Mutating a minibinder against a Bacillota DUF1877 family protein

A tryptophan at the very end of the chain is the landmark of this site on the target, a DUF1877 family protein from Bacillota. The site also takes in hydrophobic strand residues, several loops and acidic patches on helices.

Target sequence: MSLIVSIIKKNNIIVDTELLEAQVPEPHNNLFGFESYREKLWGMDTINELGCELIFSLKGTNIYAFDEDLDKLRSEFLILLDNLDVIQLHIGDYRDFIEFAAGNALEMIKIALTEKDKVGIAIW

Starting binder, 65 residues: MEYSEEMKEEMRRKKEKFYEAAKKKLKKAKKIFDKSGGDLSGLSLFSKRELIYLYFVYLILQEDQ

At the start, binder helix 1 lay against that tryptophan, target W124, and reached target E18 and E21, while helix 3 covered target L31, F34 and F100. All structures and effects here were computed, and none was measured. Below, residues belong to the binder unless marked as the target's.

1. F56T made predicted binding essentially no different. In helix 3, the phenylalanine had touched target L31, G33, F34, Y37 and F97, whereas threonine reached only target L31. New contacts from Y19 to target S2 and from I52 to target F97 may have compensated for the missing ring. The starting design remained the running best.

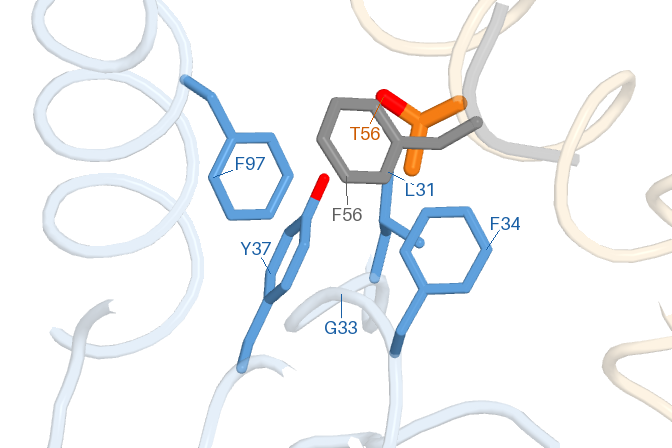
F56T beside target L31, F34, Y37 and F97, with the old side chain gray, the new one orange and target residues blue. Each close-up shows one of several predicted models, with close polar atoms joined by dashes; the text goes by what most predictions agree on, which may be fewer bonds.

2. The F18Y, Y19S, I60W and D64Y variant had a far lower predicted affinity than the running best. F18 in helix 1 had rested on target S2, I4 and L31, and I60 in helix 3 on target S2 and F34. The variant could not be placed reliably, so crowding by the larger side chains is only a guess.

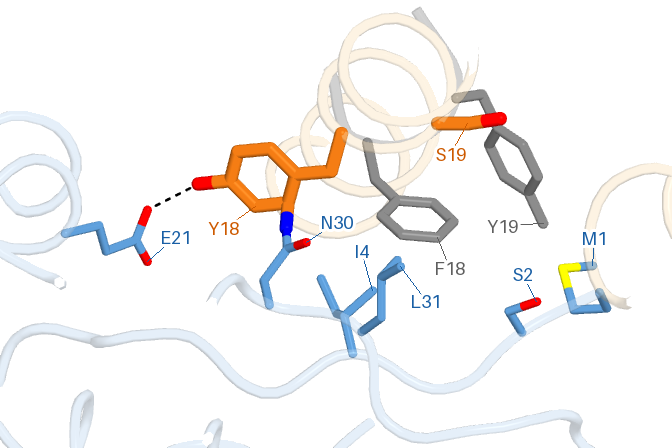
F18Y and Y19S near target S2, I4, N30 and L31.

3. For the M1V, K15L, F18N and R49H variant, the modelled interface bound far worse, and no dependable complex emerged. Leucine could not supply the hydrogen bonds from K15 to the backbone of target S2 and W124, and asparagine was a small, polar substitute for the F18 ring. Either might have mattered, as might the other mutations.

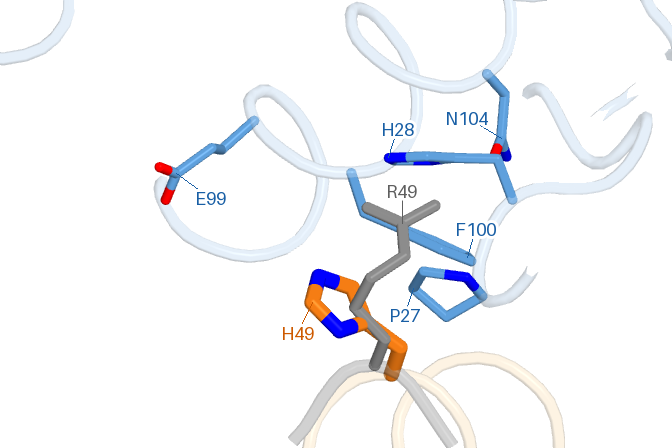
R49H with target P27, H28, F100 and N104.

4. Carrying R49F, the binder formed a stronger predicted interaction than the running best. This helix 3 position gave up hydrogen bonds to target N104 and the target F100 backbone, but kept its packing against target P27, H28 and F100 and added target E99. A phenyl group plausibly suited this ring-rich surface and cost less to remove from water than a charged arginine. R49F was carried forward.

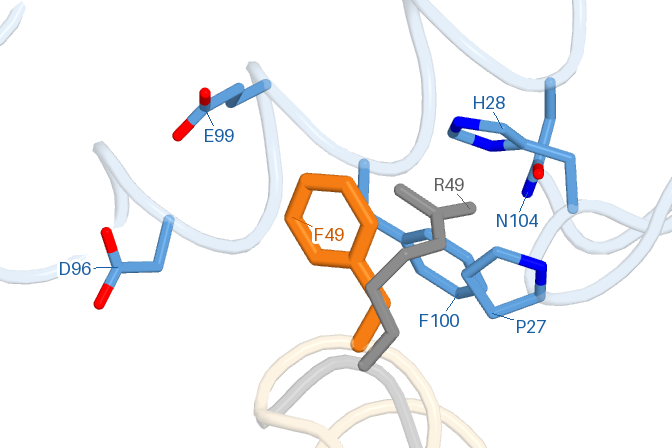
R49F among target P27, H28, E99, F100 and N104.

5. The binder with K17Y was expected to bind far less avidly than the running best. K17, in helix 1, had lain against target E18 and formed a salt bridge with it. The tyrosine variant had no trustworthy placement, but a bulky, neutral ring was probably a poor partner for that carboxylate.

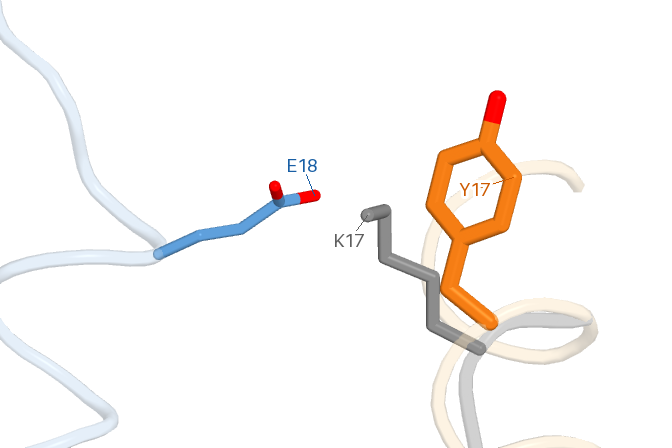
K17Y beside target E18, with the variant laid onto the earlier design's pose.

6. Together, M11N, F18Y, Y19L and I52L made predicted binding weaker. Y18 kept target I4 but traded target S2 and L31 for target N30, and L19 lost the hydrogen bond to the target S2 backbone. N11 still touched target W124, though K15 no longer packed there, and L52 added target F97. The losses thus pointed to helix 1 without singling out a mutation.

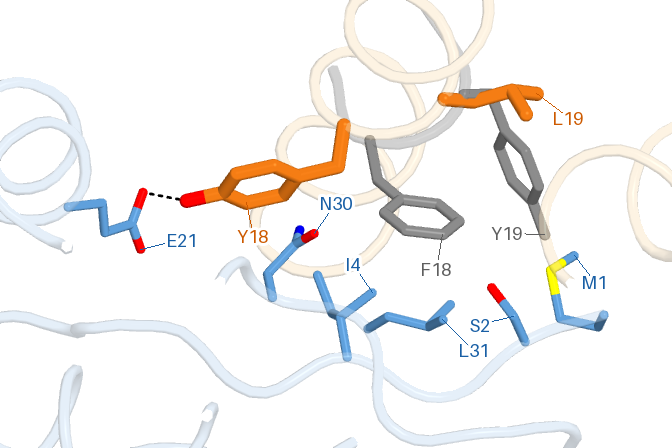
F18Y and Y19L with target S2, I4, N30 and L31.

7. With Y3V, R13E, F18E and F49Y, computed affinity fell far below that of the running best, and the binding geometry was uncertain. R13E reversed a charge that had paired with target E18, while F18E put a carboxylate where a ring had met target I4 and L31. Both looked unfavorable, so the result said little about tyrosine at position 49.

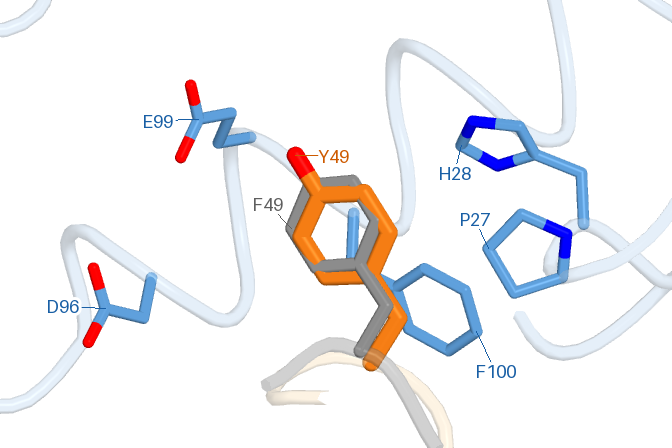
F49Y near target P27, H28, E99 and F100.

8. For the K25R variant, the interface was predicted to bind worse. The helix 1 lysine had formed a salt bridge with target E26, but arginine found no lasting partner despite having the same charge. M7 and E10 also left target W124, and K15 lost its salt bridge to target E35. Arginine's longer reach and broader tip may have fitted this spot less well.

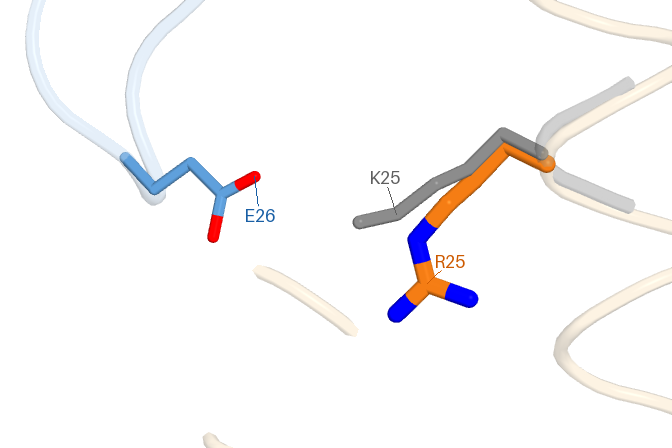
K25R next to target E26.

9. Carrying K17R, F18N, E50H and I60Y, the binder formed a far weaker modelled interaction than the running best. No reliable structure showed what the new side chains did. As in earlier variants that changed F18, disturbed packing against target I4 and L31 was a candidate cause, although a tyrosine replacing I60 beside target F34 could also have contributed.

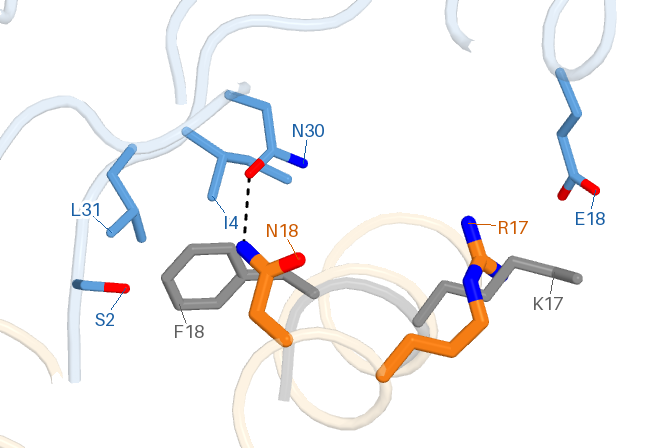
F18N and K17R with target S2, I4, E18 and L31.

10. The binder with M11F was expected to bind about as avidly as the running best. Methionine and phenylalanine both packed against target W124 from helix 1, so the aromatic ring brought no new partner. Meanwhile, K15 lost its contacts with target W124 and E35, with no evident net cost. The mutation was not kept.

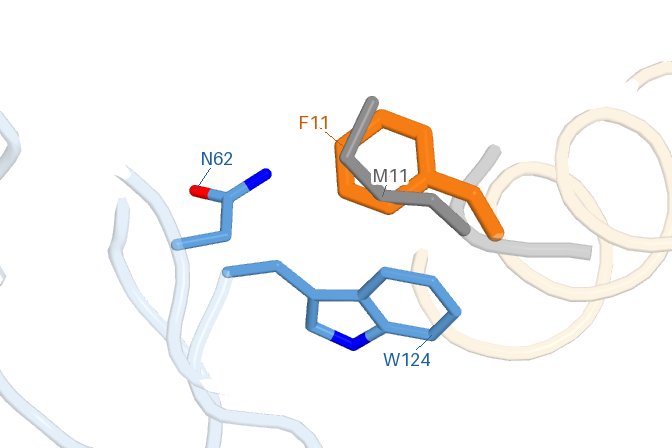
M11F beside target W124 and N62.

11. K15V, Y19L, Y53V and F56V made predicted binding far weaker, leaving no credible docked arrangement. The helix 1 mutations removed side chains that had hydrogen-bonded to the target backbone, and Y53V removed a ring that had covered target N29, L31 and F100. Since position 56 had tolerated the similarly small threonine, the other mutations seemed likelier causes.

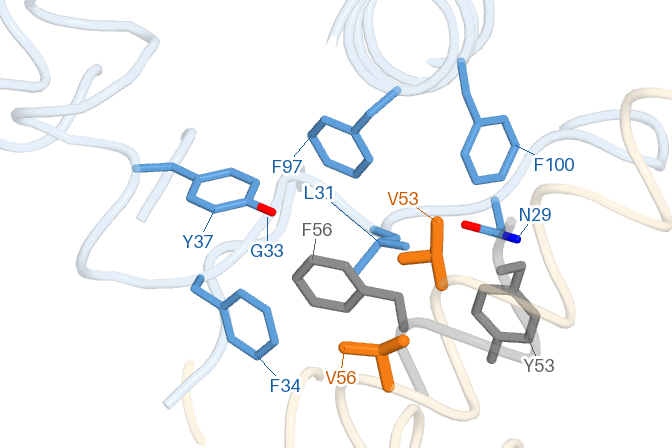
F56V and Y53V laid onto the earlier design's pose, near target N29, L31, F34, F97 and F100.

12. The K17R, K27A, L40V and F56T variant had a higher predicted affinity than the running best. R17 preserved the packing and salt bridge with target E18, and T56 again touched only target L31. Positions 27 in helix 1 and 40 in helix 2 had no persistent target contact before or after. Elsewhere, M7 moved from target Y64 and W124 to target K9, M11 gained target I8, and Y19 added a hydrogen bond to target S2. A subtle reseating of helix 1 may have helped, but no single mutation could be credited. All four were carried forward.

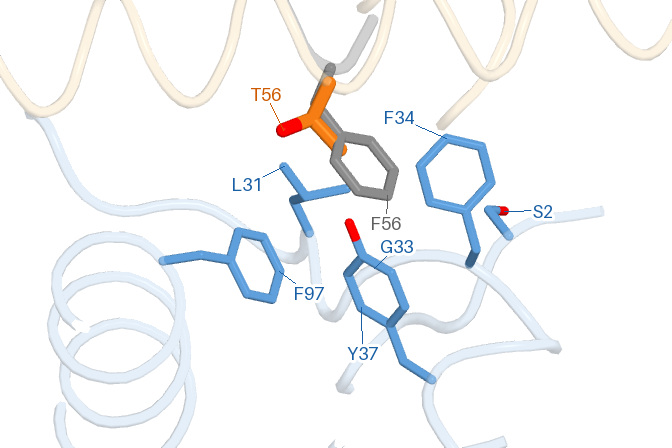
F56T with target S2, L31, F34, Y37 and F97.

13. For the K14W, K15Y, Y19K and I52M variant, the computed interface bound far worse. K14 had been a polar hub in helix 1, forming salt bridges with target E18 and E21 and hydrogen bonds with target T17 and the target I7 backbone. Aromatic rings probably could not reproduce that network or the one around K15, although the variant's placement was too uncertain to check.

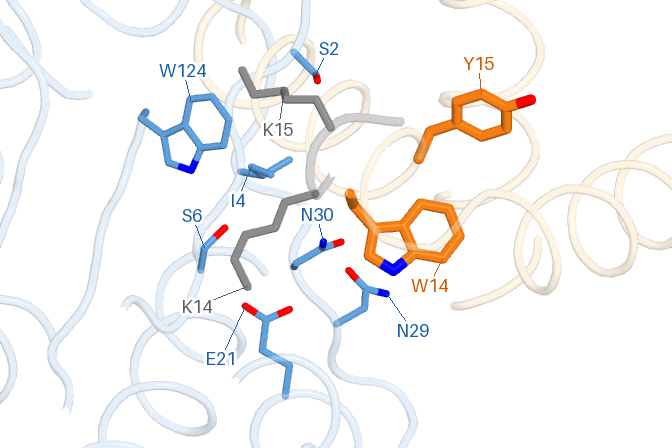
K14W and K15Y laid onto the earlier design's pose, near target S2, S6, E21 and W124.

14. Carrying D64E, the binder formed a predicted interaction that roughly matched that of the running best. Near the end of helix 3, aspartate had only grazed target M1, while the longer glutamate hydrogen-bonded to its backbone. Such a bond at a chain end may be worth little, and E50 also came close to the like-charged target E26. D64 stayed.

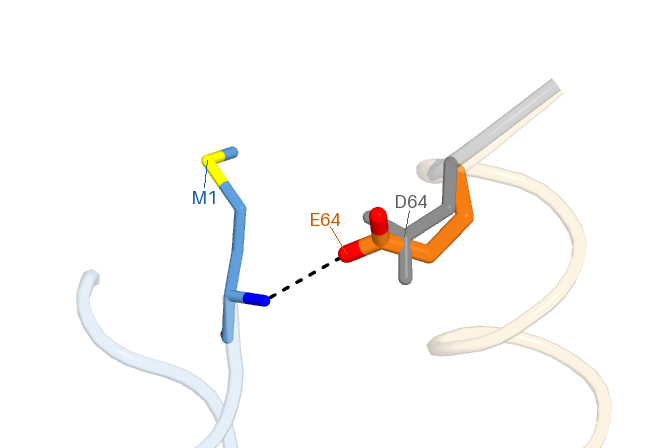
D64E beside target M1.

15. The binder with K14F, Y19S, I52F and T56F was expected to bind far less avidly than the running best, and its position on the target was unresolved. Phenylalanine could make none of the polar contacts of K14, which offered one explanation. F56 had been acceptable earlier, but another ring a turn away at position 52 might have crowded the surface around target F97.

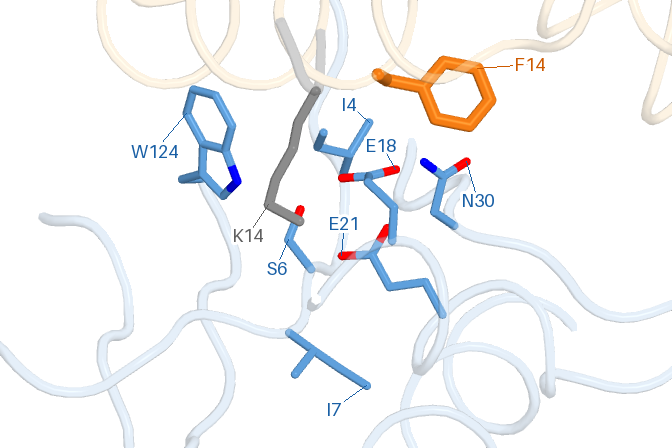
K14F laid onto the earlier design's pose, among target S6, I7, E18 and E21.

16. With M11F, K14R, R17H and F49Q, modelled affinity was lower than that of the running best. R14 retained the lysine's hydrogen bonds and salt bridges, though not its packing against target S6. H17, shorter and probably neutral, let go of target E18, Q49 lost target H28 and E99, and F11 lost target I8. Earlier single mutations made positions 17 and 49 the leading suspects.

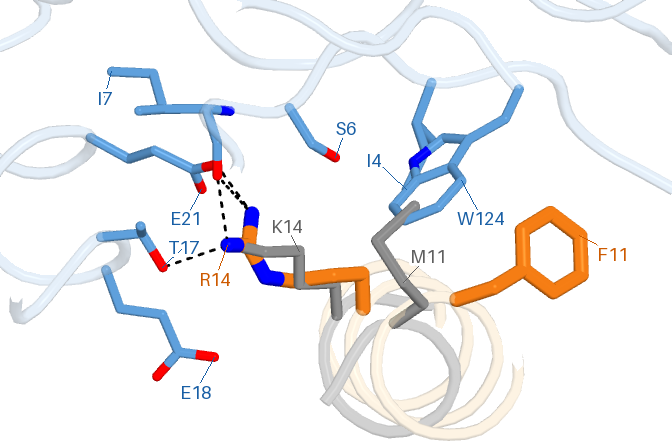
K14R and M11F with target I7, T17, E18, E21 and W124.

17. For the E10D variant, the interface was predicted to bind much the same. The shorter aspartate in helix 1 lost the hydrogen bond to target T17 and only brushed target K9, while D64 picked up a hydrogen bond to the target M1 backbone. The lost bond was apparently minor or offset, and E10 was retained.

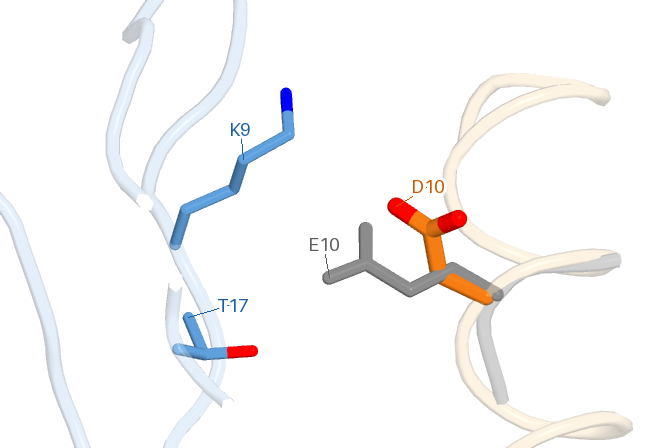
E10D near target K9 and T17.

The best design overall was variant 12, which carried K17R, K27A, L40V, R49F and F56T. It had a confidently modelled interface and was predicted to bind far better than the starting design.

Final sequence: MEYSEEMKEEMRRKKERFYEAAKKKLAKAKKIFDKSGGDVSGLSLFSKFELIYLYTVYLILQEDQ

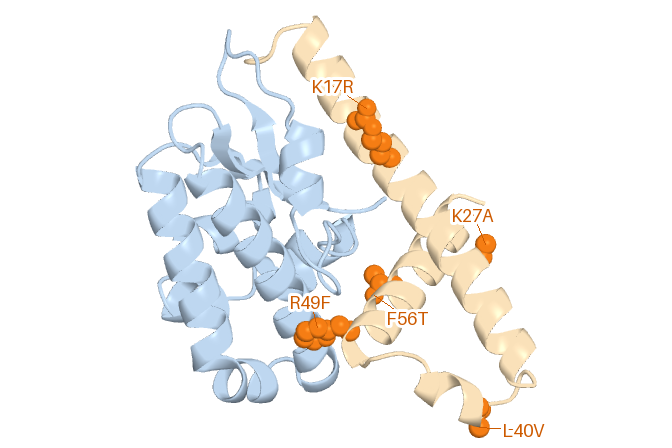
The final complex, with the target pale blue, the binder pale orange and the side chains that differ from the start as orange spheres.

On helix 1, the predictions favor long, positively charged side chains at position 14, facing target E18 and E21, and at position 17, facing target E18. Lysine is preferred over arginine at position 25, opposite target E26. They also favor keeping K15 and Y19 for hydrogen bonds to the target backbone and F18 for packing on target I4 and L31, although these, like K14, were changed only alongside other mutations.

On helix 3, they favor phenylalanine at position 49 against target P27, H28 and F100. In the best model, I52 and Y53 continued that hydrophobic surface, L59 and I60 covered target F34, and K48 paired with target D96 and E99. Position 56 did not need a large ring, and positions 10, 11 and 64 accepted similar side chains with little predicted effect. The changes to avoid, on this evidence, are neutral rings in place of the basic residues of helix 1 and polar replacements for F18.